The target, a SPOR domain-containing protein from Pseudoxanthomonas (possibly a single domain of it): MRREQKQVFLLHLGSRQSIGPDDLRVIWATACESGDVHVSRRVQQSSVDGTRPCYGLWVRRTFNRVAAEERLRAMLDARGYLFTLTPMPI

The starting binder, a nanobody of 117 residues: QLQLVESGGGLVQAGGSMRLSCAASGSISGYLMGWHRQAPGKQRELVAAIDGGFTMIDDSVKGRFTISRDNTKNTVYLQMNSLKVEDTAVYYCARGSPAAQDDSNYWGQGTQVTVSS

The predicted pose of the binder on its target:
């Protein structure tokens, strides 16, 4: 049973980019150094953005948010993703 | 097409150790590599992952399992120590996408690990 999961980031990718749900979850787990994470897919319907993928990034417990963000950005940058990473209110 | 072949699985007594290998037919340098497992009646779950200098070991096996890679042999390893009956599963190796424009993922056929009490 998963309790106290919180969304800590909202991730938008470039409009022509995609990432498999298994890949993204593994990337996020690696960034958090924990398998106790979750990724939610959001469908963003907008004539301006068109097909821009959007994902919620979730953790169950306290984690080093600064370090996790740094690792996540490094992993996404290394793969050539265009992205915005929006922190969620605590 | 890239092929991933797991080996090293089998029957082991609880408390024992086992090392799984995942040999790739092509380069794994720069790729996210992972070990997953699926126990009977359960969903497949991520056990360990490695991407360059970043590693993840799932909390359920932290302290008992380690992941490593040898890019010159295109091989990823899962060292499993202090094995428990609940570690019994089919273990799968996976190679994730190296780049945004190449989102191909590859999975091995799996290797059975059975831990007896």
């Amino acid at each position: 049973m998963r309790r106290e999961q919180k969304q800590v980031f909202l991730l938008h990718l470039g409009s022509r980019q995609s990432i498999g749900p298994d890949d993204l979850r593994v990337i996020w787990a690696t960034a958090c150094e924990s398998g106790d994470v979750h990724v939610s897919r959001r469908v963003q319907q907008s004539s301006v953005d068109g097909t821009r993928p959007c994902y919620g990034l979730w953790v169950r417990r306290t984690f080093n948010r600064v370090a996790a963000e740094e690792r996540l950005r490094a992993m996404l940058d290394a793969r050539g993703y265009l992205f915005t990473l929006t922190p969620m209110p605590i | 097409q890239l092929q991933l072949v797991e080996s090293g699985g089998g029957l082991v007594q609880a408390g024992g150790s086992m090392r799984l290998s995942c040999a790739a037919s092509g380069s794994i340098s720069g790729y996210l590599m992972g070990w997953h497992r699926q126990a009977p009646g359960k969903q497949r779950e991520l056990v360990a992952a490695i991407d360059g200098g970043f590693t993840m070991i799932d909390d359920s096996v932290k302290g008992r399992f380690t992941i490593s890679r040898d890019n010159t042999k295109n091989t990823v390893y899962l060292q499993m120590n202090s094995l428990k009956v609940e570690d019994t599963a089919v273990y799968y190796c996976a190679r994730g996408s190296p780049a945004a424009q190449d989102d191909s993922n590859y999975w091995g056929q799996g290797t059975q690990v059975t831990v007896s009490s």

The site consists of two helical stretches of the target and nearby loops. Along one stretch, binder Leu32 (CDR1) lies against target Val26 and Ile27, and binder Met56 (CDR2) covers target Ala29, Thr30 and the loop from Glu33 to Gly35. Along the other, binder Phe54 rests on target Arg71, Ala74 and Met75, and binder Asp51 forms a salt bridge with target Arg79. CDR3 reaches target Gln17, Asp23, Arg79 and Tyr81.

Numbering is sequential along each chain, with no antibody scheme, and every substitution is made in the binder. Structures and binding changes alike are computed rather than measured, with each outcome reflecting how a structure prediction model rates the interface.

Changing alanine 99 to tyrosine in CDR3 gives a design that scores below the start, which remains the running best. Ala99 only grazes target Arg79, and with tyrosine the binder cannot be placed reliably. There may be too little room here for an aromatic ring.

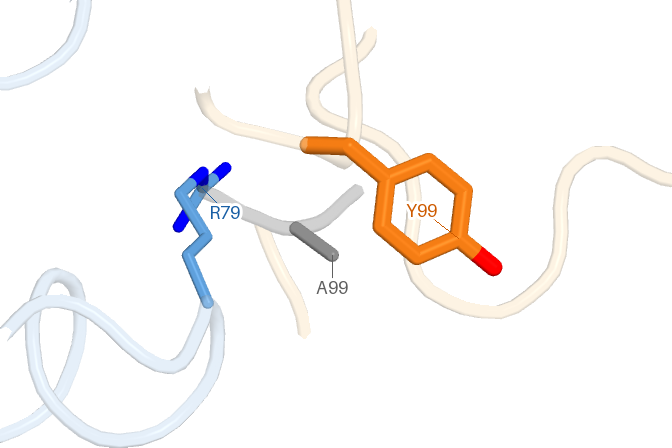
Alanine 99 to tyrosine beside target Arg79, with the old side chain in gray, the new one in orange and the target in blue. Dashes in these pictures mark polar contacts in a single prediction; some don't hold up in repeat predictions, and the text doesn't count them.

Changing alanine 99 to glycine is expected to enhance affinity. Gly99 lightly touches target Tyr81 as well as Arg79, and binder Leu32 gains contact with target Met75. Losing the methyl group may let the loop settle more comfortably, since glycine allows backbone angles that other residues resist. This design becomes the running best.

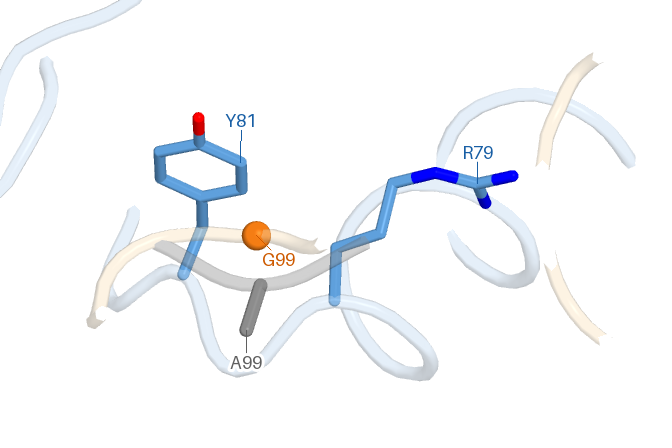
Alanine 99 to glycine, with target Arg79 and Tyr81.

Isoleucine 57 to histidine in CDR2, together with serine 97 to asparagine in CDR3, scores above the running best. His57 brushes target Glu33, where isoleucine has no lasting contact, and Asn97 replaces serine's faint contacts with a backbone hydrogen bond to target Asp23. Binder Leu32 shifts from target Met75 to Asp23, binder Pro98 settles against target Asp23 and Arg79, and binder Ala100 loses its hold on target Gln17 and Arg79. Neither substitution can be credited alone, and both are carried forward.

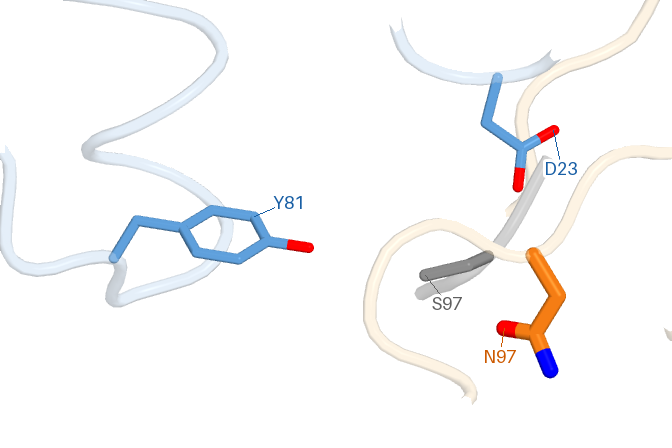
Serine 97 to asparagine, with target Asp23 and Tyr81.

With histidine 57 to glutamine and glycine 99 to alanine, the design falls far below the running best. Gln57 gives up the light touch on target Glu33, while Ala99 keeps the backbone hydrogen bond that glycine makes to target Tyr81. These small differences do not explain so large a drop, though its direction agrees with the earlier preference for glycine.

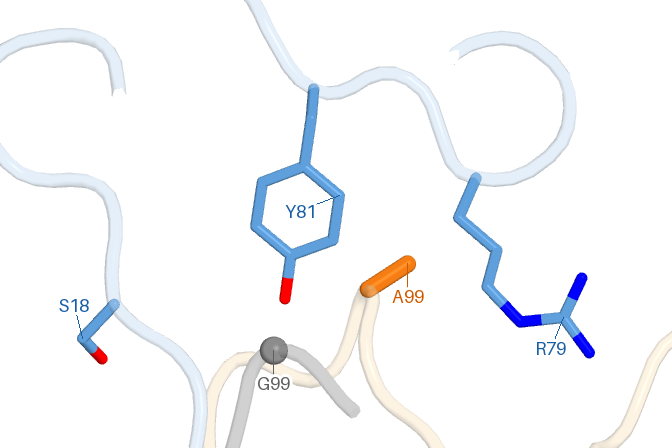
Glycine 99 to alanine, with target Ser18, Arg79 and Tyr81.

Methionine 56 to tyrosine in CDR2 is expected to reduce affinity sharply. Met56 lies across target Ala29, Thr30, Glu33 and Ser34, where the helix runs into a loop, and the tyrosine variant has no dependable predicted placement. A flexible, unbranched side chain probably follows this surface better than a rigid ring.

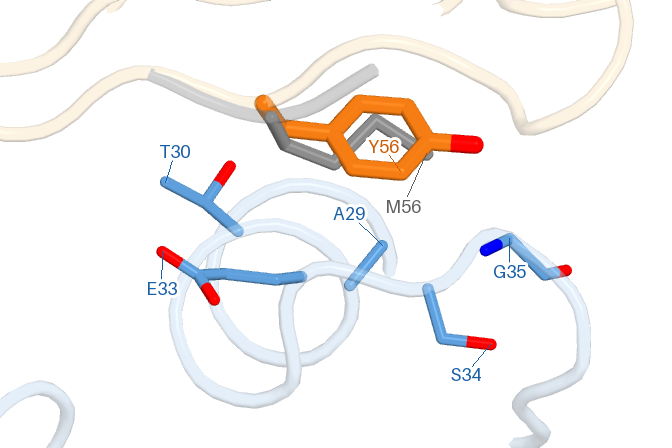
Methionine 56 to tyrosine, with target Ala29, Thr30, Glu33, Ser34 and Gly35.

Pairing methionine 56 to threonine with alanine 100 to leucine scores far below the running best. No convincing complex emerges, so the new contacts are unknown. Short, branched threonine may fail to span methionine's patch, and leucine adds bulk where Ala100 just reaches target Ser18. Either substitution could be responsible.

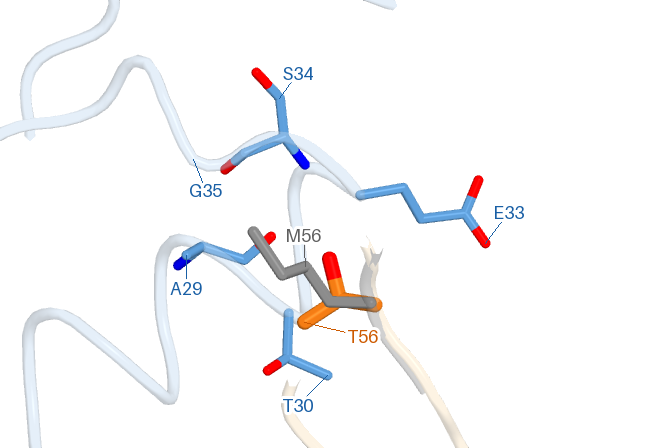
Methionine 56 to threonine, laid onto the earlier design's pose, with target Ala29, Thr30 and Glu33 to Gly35.

Leucine 32 to threonine in CDR1 scores about level with the running best and is not kept. Leu32 sits against target Asp23 and Val26. Threonine retains the Val26 contact and adds a hydrogen bond to target Arg79, while binder Pro98 comes away from target Asp23 and Arg79. The polar gain may offset the lost packing.

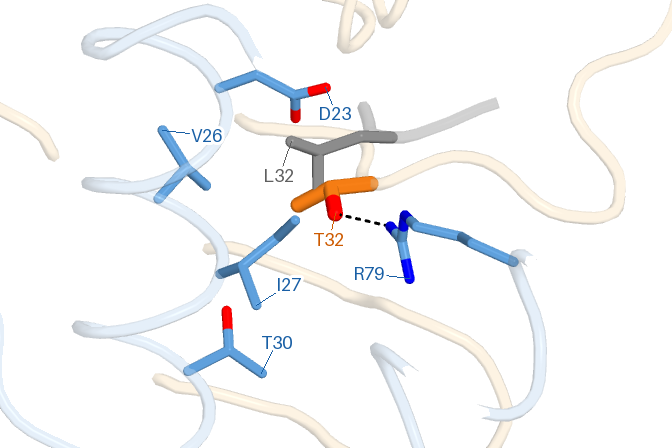
Leucine 32 to threonine, with target Asp23, Val26, Ile27, Thr30 and Arg79.

A large reduction in affinity is expected from methionine 56 to phenylalanine. Methionine's fit against target Ala29, Thr30, Glu33 and Ser34 gives way to a complex too uncertain to interpret. Because phenylalanine lacks tyrosine's hydroxyl and fares similarly, the likely obstacle is shape, and hydrophobicity alone seems insufficient.

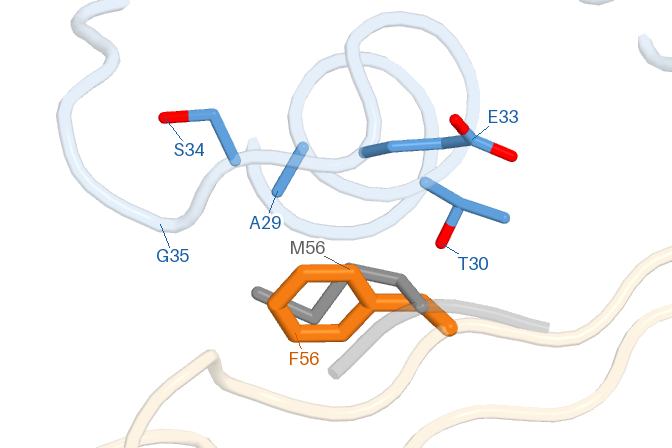
Methionine 56 to phenylalanine, with target Ala29, Thr30, Glu33, Ser34 and Gly35.

The design combining histidine 57 to proline and glycine 99 to valine scores far below the running best. His57 skims target Glu33 and the Gly99 backbone bonds to target Tyr81, but the variant cannot be positioned with confidence. Proline may distort CDR2, or valine may crowd a position that seems to prefer no side chain.

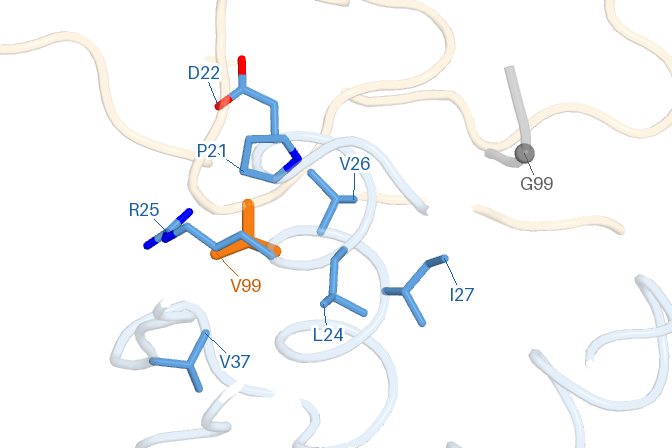
Glycine 99 to valine, laid onto the earlier design's pose, with target Pro21, Asp22, Leu24 to Ile27 and Val37.

Asparagine 97 to serine with alanine 100 to proline, both in CDR3, is expected to enhance affinity. Where Ala100 only grazes target Ser18, Pro100 nestles against target Gln17, Gly80 and Tyr81. The restored Ser97 lacks asparagine's backbone hydrogen bond to target Asp23, binder Leu32 and Pro98 also leave that residue, and Pro98 leaves target Arg79. Proline's ring may outweigh these losses by adding packing and stiffening the loop, although this design does not separate the substitutions. It becomes the running best.

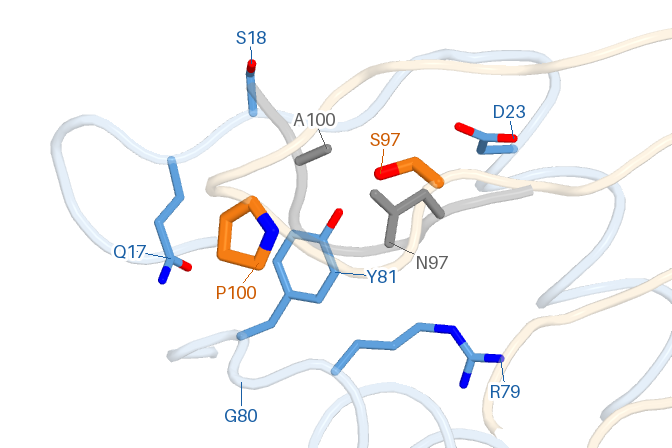
Alanine 100 to proline and asparagine 97 to serine, with the old binder laid onto the new pose beside target Gln17, Ser18, Asp23 and Arg79 to Tyr81.

Glycine 30 to aspartate in CDR1, made with aspartate 51 to asparagine in CDR2, scores below the running best. Asn51 still rests on target Met75, but the salt bridge to target Arg79 becomes a hydrogen bond. Asp30 also loses glycine's slight contact with that arginine. The missing charge pair is a plausible cause, though it is not tested alone.

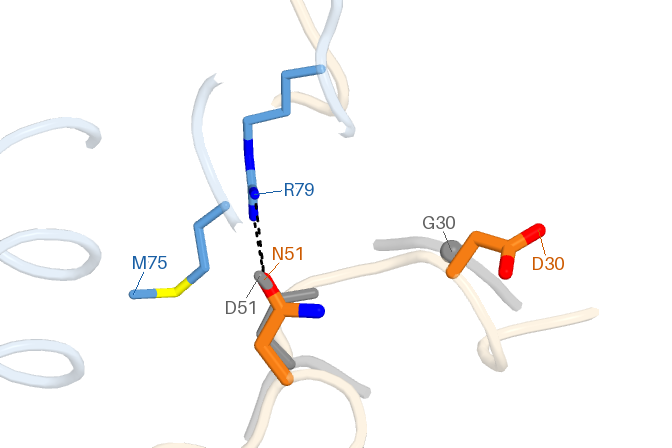
Aspartate 51 to asparagine and glycine 30 to aspartate, with target Met75 and Arg79.

Together, leucine 32 to aspartate and asparagine 105 to lysine are expected to reduce affinity greatly. In the running best, Leu32 covers target Val26 and Ile27, and Asn105 in CDR3 hydrogen-bonds to target Asp23. The variant yields no trustworthy arrangement. Burying a carboxylate against nonpolar side chains is probably costly, and lysine may also disturb the bond to Asp23.

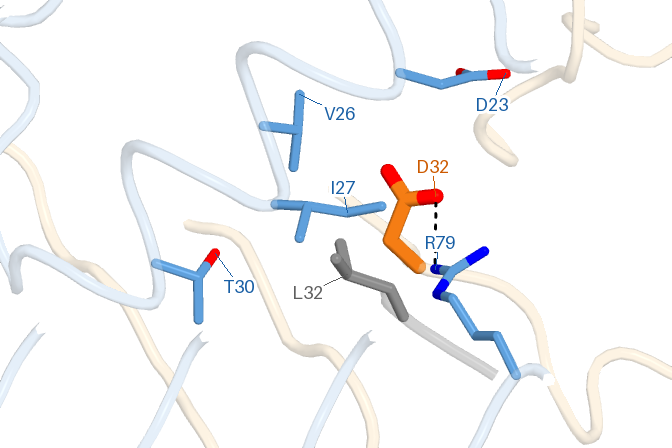
Leucine 32 to aspartate, with target Asp23, Val26, Ile27, Thr30 and Arg79.

Phenylalanine 54 to serine in CDR2, plus proline 100 to leucine, puts the design far below the running best. The prediction leaves the binder's position unresolved. Serine is presumably too small to replace the ring lying on target Arg71, Ala74 and Met75, and leucine lacks the compact rigidity of proline beside target Gln17, Gly80 and Tyr81. Their shares of the loss are unknown.

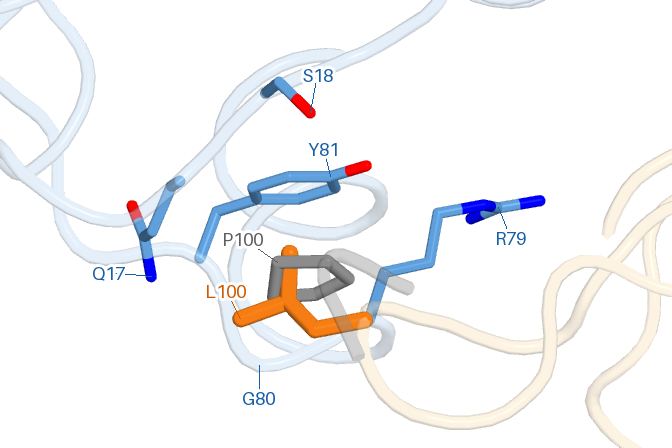
Proline 100 to leucine, with target Gln17, Ser18, Arg79, Gly80 and Tyr81.

With leucine 32 to phenylalanine in CDR1 and glycine 96 to lysine in CDR3, the design scores below the running best. Phe32 keeps target Val26 and Ile27 and adds Thr30, Met75 and Arg79. Lys96 turns glycine's faint contact with target Asp23 into a salt bridge and leans on Val26, while binder Asp59 gains a hydrogen bond to target Ser34. The contacts do not explain the decline, and they show that a busier interface need not score higher.

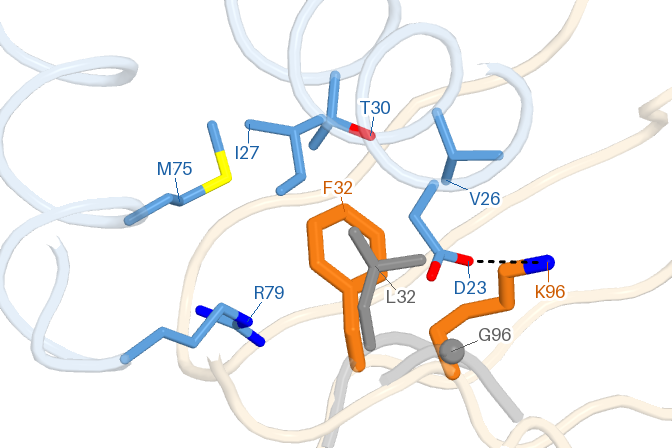
Leucine 32 to phenylalanine and glycine 96 to lysine, with target Asp23, Val26, Ile27, Thr30, Met75 and Arg79.

On its own, proline 100 to glycine is expected to reduce affinity steeply. Close packing against target Gln17, Gly80 and Tyr81 dwindles to glancing contacts, and a new hydrogen bond from binder Ser97 to target Asp23 does not compensate. This single substitution shows that proline matters to the prediction, probably through both its ring's surface and its restraint of the backbone.

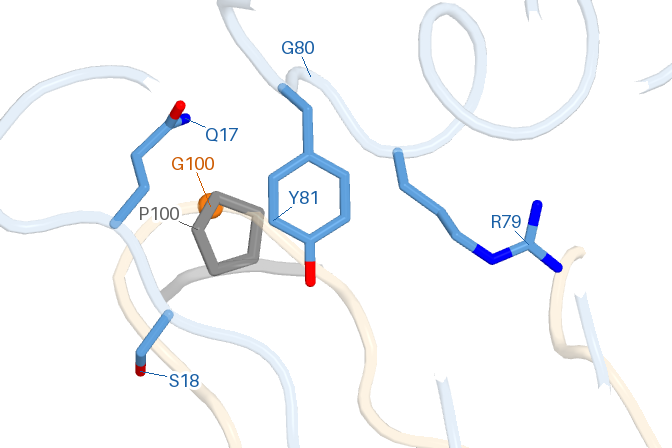
Proline 100 to glycine, with target Gln17, Ser18, Arg79 and Tyr81.

Aspartate 51 to tryptophan with aspartate 58 to glutamine, both in CDR2, scores far below the running best. Trp51 lies on target Ala74, Met75 and Ala78, but the salt bridge to Arg79 is gone, and binder Phe54 loses target Ala74 and Met75. Gln58 sits closer against target Gly35 than aspartate does, and binder Leu32 reaches target Met75. The indole appears to displace Phe54 as well as removing a charge, though position 58 may contribute.

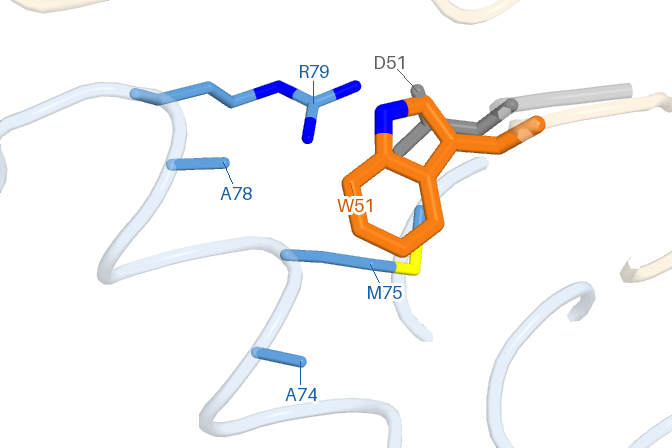
Aspartate 51 to tryptophan, with target Ala74, Met75, Ala78 and Arg79.

The overall best design carries isoleucine 57 to histidine, alanine 99 to glycine and alanine 100 to proline, with serine back at position 97. It scores far above the start, and its interface is predicted with confidence.

Its sequence: QLQLVESGGGLVQAGGSMRLSCAASGSISGYLMGWHRQAPGKQRELVAAIDGGFTMHDDSVKGRFTISRDNTKNTVYLQMNSLKVEDTAVYYCARGSPGPQDDSNYWGQGTQVTVSS

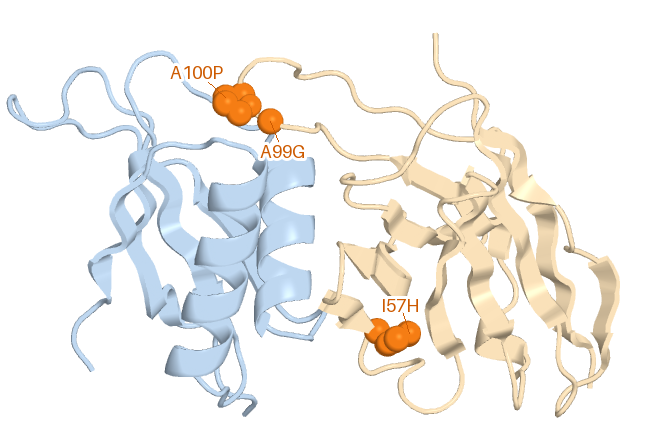
The whole final complex, with the target in pale blue, the binder in pale orange and the side chains that differ from the start as orange spheres.

Against this target, the predictions favor a binder with flexible Met56 across target Ala29, Thr30, Glu33 and Ser34, and a CDR3 in which Gly99 precedes a Pro100 set against target Gln17, Gly80 and Tyr81. They also appear to favor an aromatic residue at binder position 54 over target Arg71, Ala74 and Met75, and a negative charge at 51 facing target Arg79, though that evidence comes from paired substitutions. Binder position 32 suits a modest, uncharged side chain on target Val26, either leucine or threonine. Around this core, binder Leu46 meets target Val26, while binder Asp59, Lys62 and Asn105 make polar links to target Arg61, the Glu33 backbone and Asp23, respectively.

The predictions disfavor aromatic rings at binder position 56, added bulk at 99 and glycine at 100. Less certainly, they argue against aspartate or phenylalanine at 32, a neutral or bulky residue at 51, small polar residues at 54 or 56, and leucine at 100.